# Editing a minibinder against a DUF370 protein from Tissierella

The surface this binder covers on its target, a DUF370 domain-containing protein from Tissierella, consists of an exposed strand edge and a hydrophobic patch, bordered by lysine-bearing helices. The 94-residue minibinder pairs its third strand with that edge and lays its first helix across the patch.

Target sequence: MIIHIGDNNYIFEKDIIAILDKKAAEGTKKTREFISKIIEDNCLIGNLDLNTKSYIIVSDNDKTMVYTSNISSKALANRNNYE

Starting binder: GSENDFTLVIRERKSKSSGRIIYEPELYAPGAEEPLFYLIPEDFSEAKKKLFVEVIDMVKDYAEEKGGKIKIKVIRLAPGSEKLLEKFLKLINQ

Backbone model:
């Protein structure tokens, strides 16, 4: 099953590990270090700017990727629950 | 105290896409109406389990940095087996 996360990006639900509120995620050192490593490994998909509201942590074929979205984590989670 | 408690709400339900029992944890800060983190477990490969545990550690560190304790609350909307629930709780409590 595929979930639309904005900007013509779609993710398979089965690959999603977590959906994080950006403000909460950036509030802790461990989460900032995790995102920094994803960026260093060129595994961040999408823009990271003032409009970004969420990170979507994905494991596709055992590779960790993180998508950004301007859609809130609550709104994304509700799409996943109501399909 | 309870005023500093974070709540990890675990919804046990049947997946619409797979038909399997899944556990959807959400972390709430004290007094919050909306969760900070949504964790979406599925039937996990070993790589996905490792990543999920890493995310759980980030959730725990968030609560600890805010001086809180995590209280677990399970909501069984479509209950699976007790063995399945126990396995999931062990993964969370590593």

All structures here, and all judgments of whether an edit strengthens, weakens or preserves binding, are computed rather than measured. Each round edits the incumbent, the best binder so far, which is replaced only when a variant outranks it.

## Lysine 48 to leucine

Binder Lys48 hydrogen-bonds to the target's Lys14 backbone, forms a salt bridge with Asp15 and rests against Ile17 and Ser59. Can leucine take its place? The variant ranks far worse and cannot be placed reliably on the target. Leucine's inability to make either polar interaction is the likely cause.

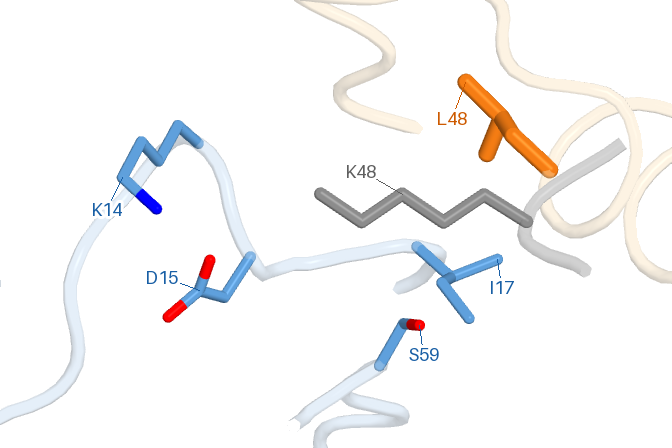
Binder lysine 48 (gray) to leucine (orange), with target Lys14, Asp15, Ile17 and Ser59 in blue. Each close-up shows one of several predicted models, with close polar atoms joined by dashes; some don't hold up in repeat predictions, and the text doesn't count them.

## Tyrosine 62 to alanine

Farther along the binder helix, Tyr62 lies against target Ala24 and Thr28. What happens with alanine? The edit is predicted to impair binding, and the pose becomes uncertain. A methyl group probably cannot cover the surface that the ring does.

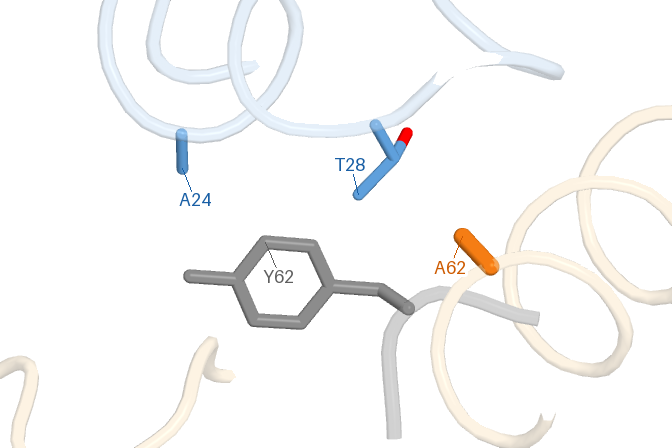
Tyrosine 62 to alanine, beside target Ala24 and Thr28.

## Serine 45 to proline and tyrosine 62 to serine

What if binder loop residue Ser45, which grazes target Asp62, becomes proline while serine replaces the ring against target Ala24 and Thr28? The pair ranks far worse, with no dependable pose. Losing the ring plausibly contributes, though proline may also strain the loop.

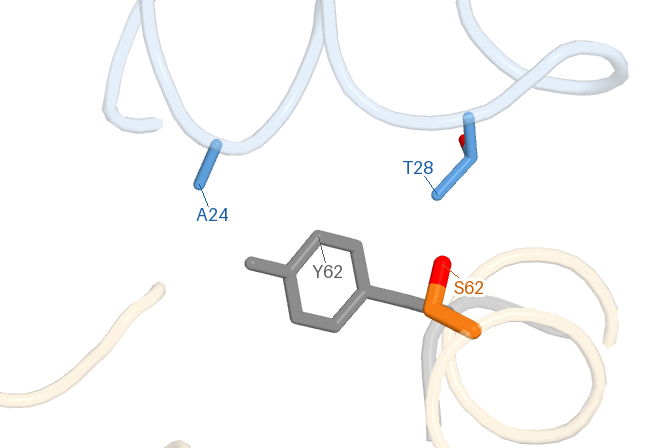
Tyrosine 62 to serine, overlaid on the incumbent's pose near target Ala24 and Thr28.

## Leucine 51 to phenylalanine

Binder Leu51 reaches from the helix into a cluster of target Ile17, Phe34, Ile57 and Thr64. How does phenylalanine fare there? It is predicted to be strongly deleterious, and no clear binding arrangement emerges. The pocket seems too tight for a rigid ring.

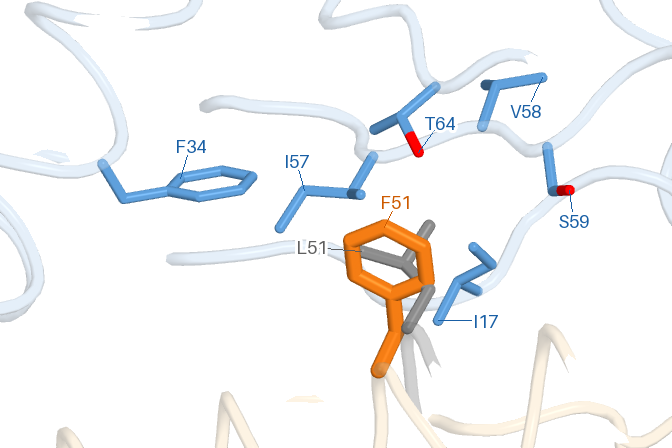
Leucine 51 to phenylalanine, among target Ile17, Phe34, Ile57 and Thr64.

## Tyrosine 62 to threonine

Can branched threonine stand in for the tyrosine against target Ala24 and Thr28? It ranks worse, leaving the binder's position unresolved. Alongside alanine and serine, this suggests that the site favors a larger side chain.

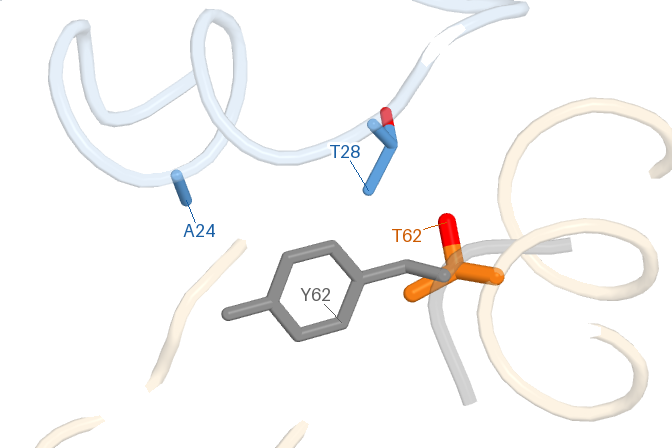
Tyrosine 62 to threonine, facing target Ala24 and Thr28.

## Arginine 13 to glutamine and lysine 48 to methionine

Arg13, on the binder's first strand, only brushes target Asn80, while binder Lys48 engages target Lys14, Asp15, Ile17 and Ser59. What does making both uncharged do? It is predicted to impair binding, and the modelled complex is unreliable. Methionine approximates lysine's length, hinting that the amino group matters, although neither edit is isolated.

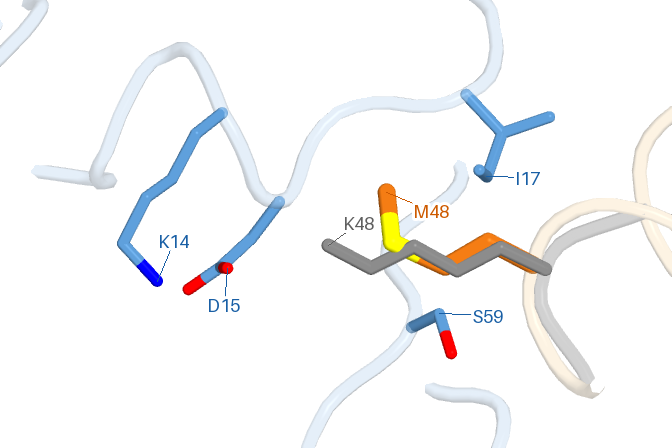
Lysine 48 to methionine, near target Lys14, Asp15, Ile17 and Ser59.

## Isoleucine 40 to arginine

Just past the binder's third strand, Ile40 hydrogen-bonds backbone to backbone with target Ile17 and touches Ile19. Does arginine suit this spot? It ranks far better, and the variant becomes the incumbent.

Arg40 keeps the backbone bond and leans on target Ile16 instead. Binder Phe37 gains contact with target Ala24 and Ala25, while binder Ser17 leaves target Met1. The strand may sit more snugly, though these shifts only partly explain so large a gain.

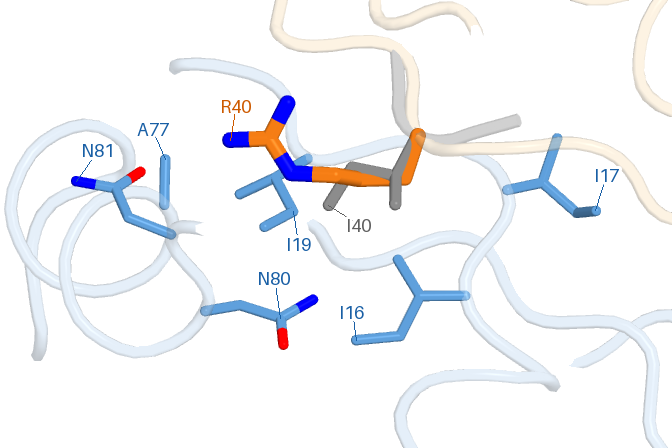
Isoleucine 40 to arginine, with target Ile16, Ile17 and Ile19.

## Leucine 39 to phenylalanine

On the binder's pairing strand, Leu39 touches target Ala18. What does phenylalanine do here? The variant ranks far worse. The ring still meets Ala18, and the contacts offer no clear explanation.

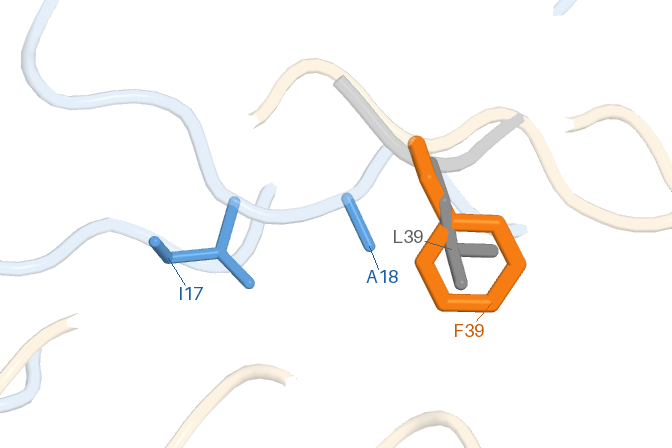
Leucine 39 to phenylalanine, beside target Ile17 and Ala18.

## Glycine 31 to aspartate

Gly31 sits in a binder loop without lasting target contact. Does aspartate make a difference? It is predicted to be deleterious. Asp31 also stays clear of the target, but binder Arg40 gains a salt bridge to target Glu13, while binder Phe37 and Leu39 lose target Ala25 and Ala18, respectively. Perhaps glycine's flexibility helps position the following strand.

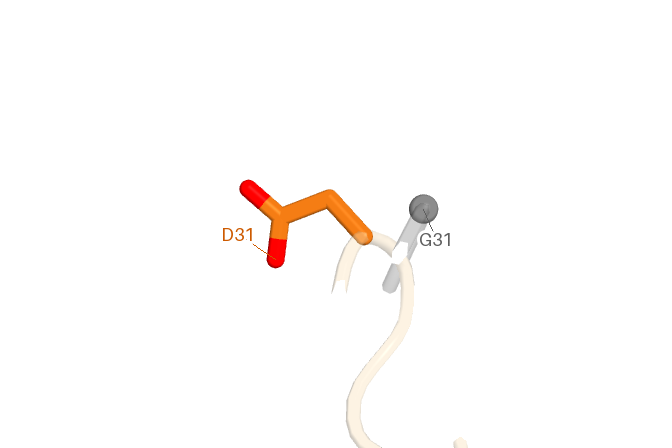
Glycine 31 to aspartate, with the old binder overlaid on the new pose and no target residue nearby.

## Arginine 11 to tyrosine and alanine 47 to histidine

In the binder, first-strand Arg11 has no persistent target partner, and helical Ala47 touches only target Asp62. How do tyrosine and histidine compare? Together they are predicted to improve binding, and both carry forward.

His47 nestles against target Ser59, Asp62, Lys63 and Thr64, hydrogen-bonding to Ser59, Thr64 and the Asp62 backbone. A polar ring appears well matched to these groups. Tyr11 stays off the interface, but the two contributions cannot be separated.

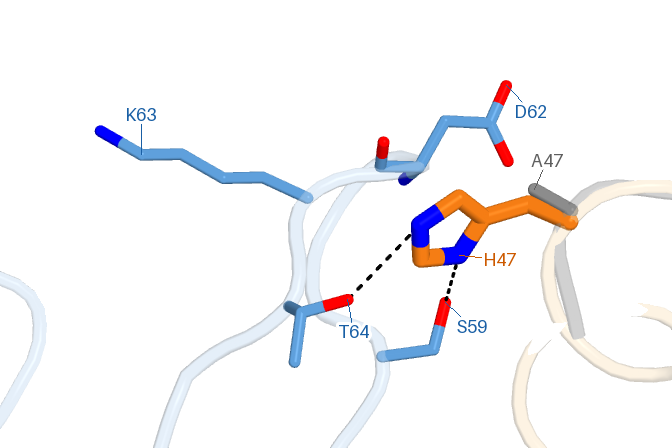
Alanine 47 to histidine, with target Ser59, Asp62, Lys63 and Thr64.

## Glutamate 42 to leucine and lysine 48 to tyrosine

Binder loop residue Glu42 touches target Lys14 near the like-charged Glu13, and binder Lys48 still meets the target's Lys14 backbone, Ile17 and Ser59. What follows from leucine and tyrosine? The design ranks far worse and lacks a trustworthy pose. Losing lysine's hydrogen bond may outweigh any relief of charge repulsion.

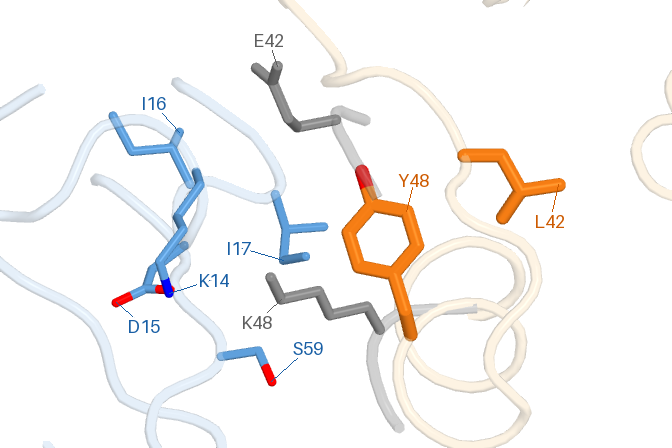
Lysine 48 to tyrosine and glutamate 42 to leucine, near target Lys14, Asp15, Ile17 and Ser59.

## Arginine 40 to proline and aspartate 57 to leucine

Binder Arg40 contacts target Ile16 and bonds to Ile17, while Asp57 on the binder helix skims target Lys30. Are proline and leucine a match? The pair is predicted to be strongly deleterious, with the binder's placement in doubt. Proline lacks an amide hydrogen and restricts the backbone, so it may disrupt strand pairing.

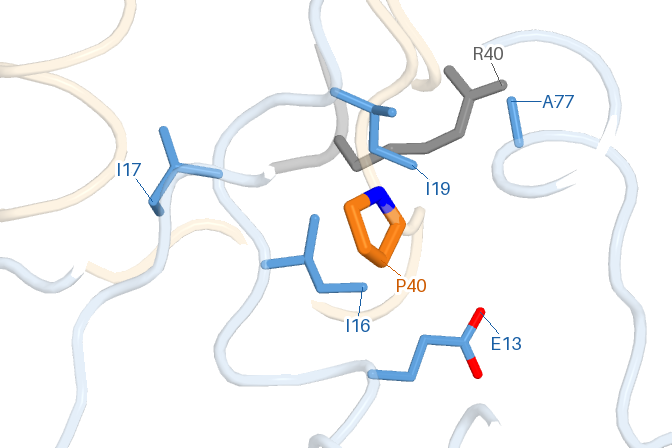
Arginine 40 to proline, overlaid on the incumbent's pose by target Ile16, Ile17 and Ile19.

## Histidine 47 to glutamate and valine 55 to alanine

On the binder helix, His47 bonds to target Ser59, Asp62 and Thr64, and Val55 covers target Ala18 and Ile57. How do glutamate and alanine perform? They rank far worse. Glu47 loses the hydrogen bonds and puts negative charge beside Asp62, while Ala55 hardly reaches Ala18. Repulsion and looser packing could both contribute.

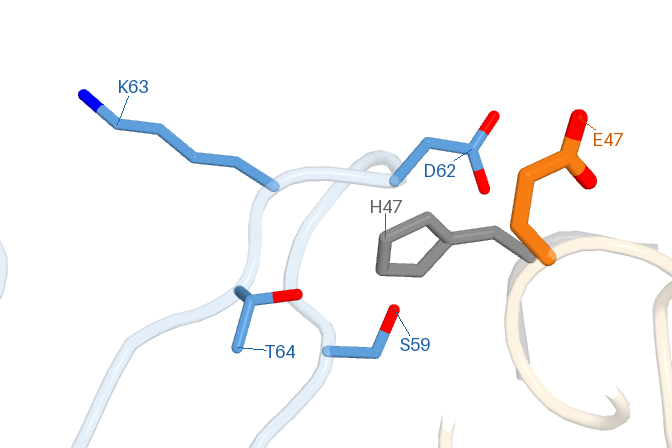
Histidine 47 to glutamate, facing target Ser59, Asp62, Lys63 and Thr64.

## Aspartate 61 to tryptophan

Asp61 on the binder helix rests against target Lys30. What about tryptophan? The edit is predicted to be neutral and is not kept. Trp61 retains that contact, and new ones elsewhere, including binder Glu65 with target Lys29, bring no clear advantage. The position seems tolerant.

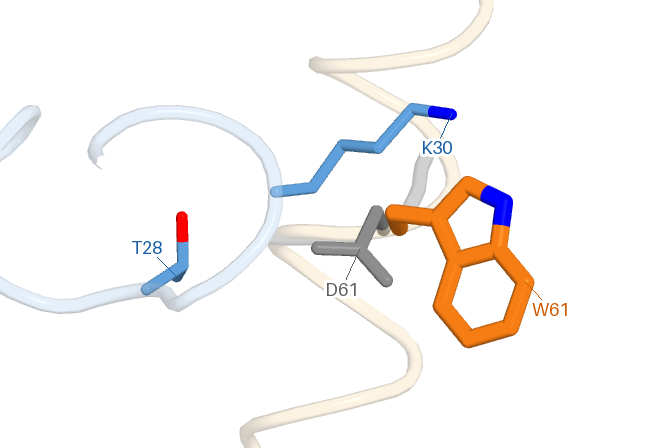
Aspartate 61 to tryptophan, near target Thr28 and Lys30.

## Valine 55 to methionine

How does methionine compare with the valine against target Ala18 and Ile57? It ranks about the same, so valine stays. Met55 also reaches target Phe34, but binder Leu51 loses that contact, suggesting an even trade.

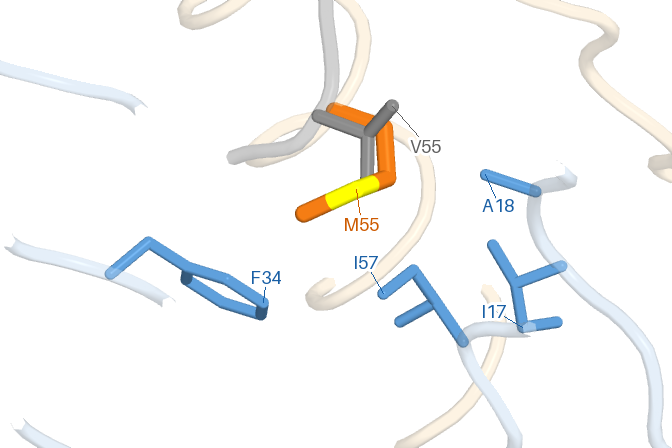
Valine 55 to methionine, among target Ile17, Ala18, Phe34 and Ile57.

## Phenylalanine 37 to leucine and phenylalanine 52 to arginine

Phe37 on the binder strand covers target Leu20, Ala24 and Ala25, and Phe52 on its helix meets target Ile17. Can leucine and arginine fill these roles? They are predicted to impair binding severely, and no convincing complex results. Reduced bulk and a charge beside hydrophobic surface are both plausible causes.

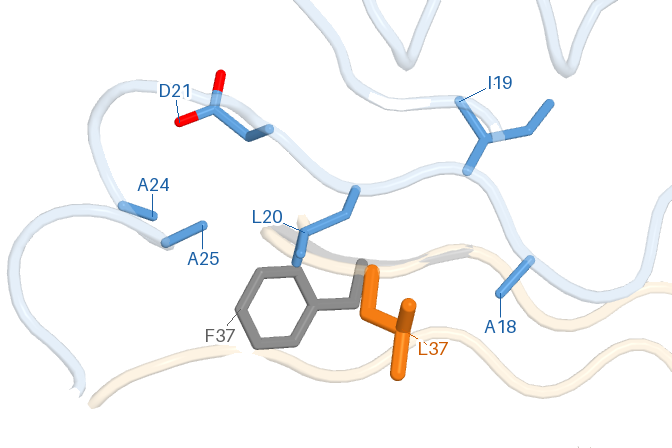
Phenylalanine 37 to leucine, beside target Leu20, Ala24 and Ala25.

## Methionine 58 to leucine

From the binder helix, Met58 presses against the target's helical Lys30, Thr31 and Phe34. What does leucine change? It ranks better and joins the incumbent. Leu58 keeps the same partners, while binder Phe37, Leu39 and Phe52 lose target Ala25, Ala18 and Ile17, respectively. The contacts do not explain the gain, though a less flexible side chain may cost less to hold in place.

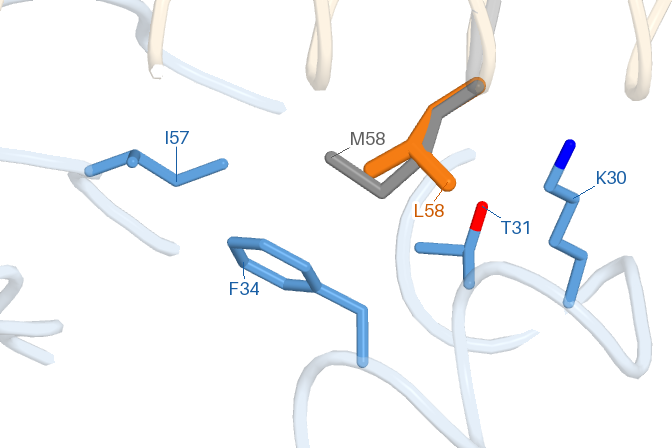
Methionine 58 to leucine, with target Lys30, Thr31 and Phe34.

## Phenylalanine 37 to tryptophan and leucine 58 to glutamate

Binder Phe37 now touches target Leu20 and Ala24, and binder Leu58 meets target Lys30, Thr31 and Phe34. Do tryptophan and glutamate fit? The combination ranks far worse, its docking uncertain. The bigger ring may crowd the interface, and burying glutamate against Phe34 could be costly.

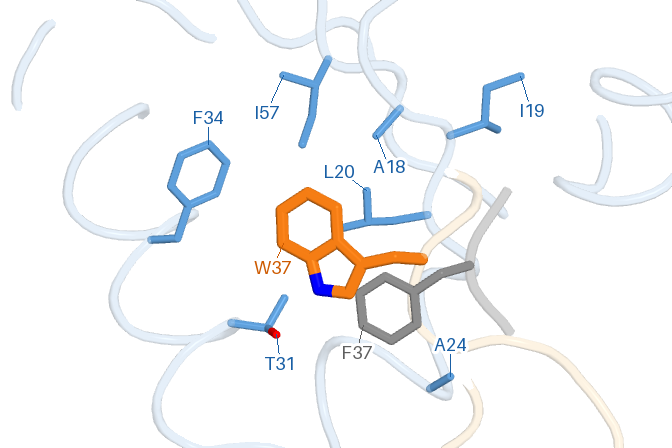
Phenylalanine 37 to tryptophan, among target Leu20, Ala24, Thr31 and Phe34.

## What this target wants from a binder

The best design carries arginine 11 to tyrosine, isoleucine 40 to arginine, alanine 47 to histidine and methionine 58 to leucine. It ranks far better than the start, with a confidently predicted interface.

Its sequence: GSENDFTLVIYERKSKSSGRIIYEPELYAPGAEEPLFYLRPEDFSEHKKKLFVEVIDLVKDYAEEKGGKIKIKVIRLAPGSEKLLEKFLKLINQ

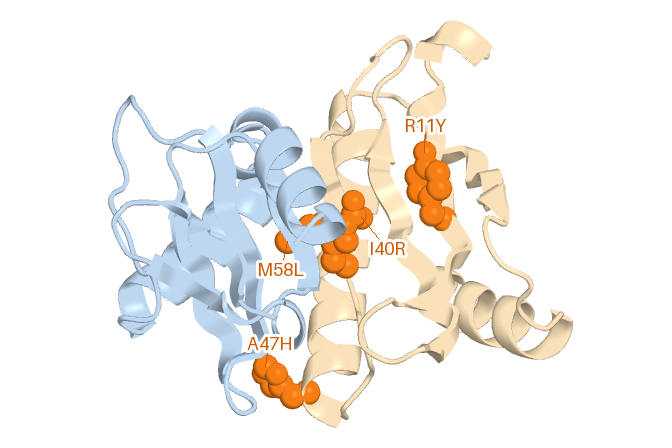
The final complex, with the target pale blue, the binder pale orange and the changed side chains as orange spheres.

The predictions favor a binder whose backbone at positions 36, 38 and 40 pairs with target Asp21, Ile19 and Ile17, with arginine at 40. Hydrophobic side chains cover the adjoining patch: phenylalanine at binder position 37, leucine at 51 and 58, valine or methionine at 55, and tyrosine's large ring at 62. Near the start of the binder helix, they favor hydrogen bonding from Lys48 to the target's Lys14 backbone, and from His47, introduced alongside Tyr11, to target Ser59, Asp62 and Thr64.

The same predictions argue against phenylalanine at binder positions 39 or 51, aspartate at 31, small residues at 62 and uncharged replacements for Lys48. Proline at 40, glutamate at 47 or 58, arginine at 52, alanine at 55 and replacements for Phe37 also look unfavorable, though that evidence comes only from paired edits.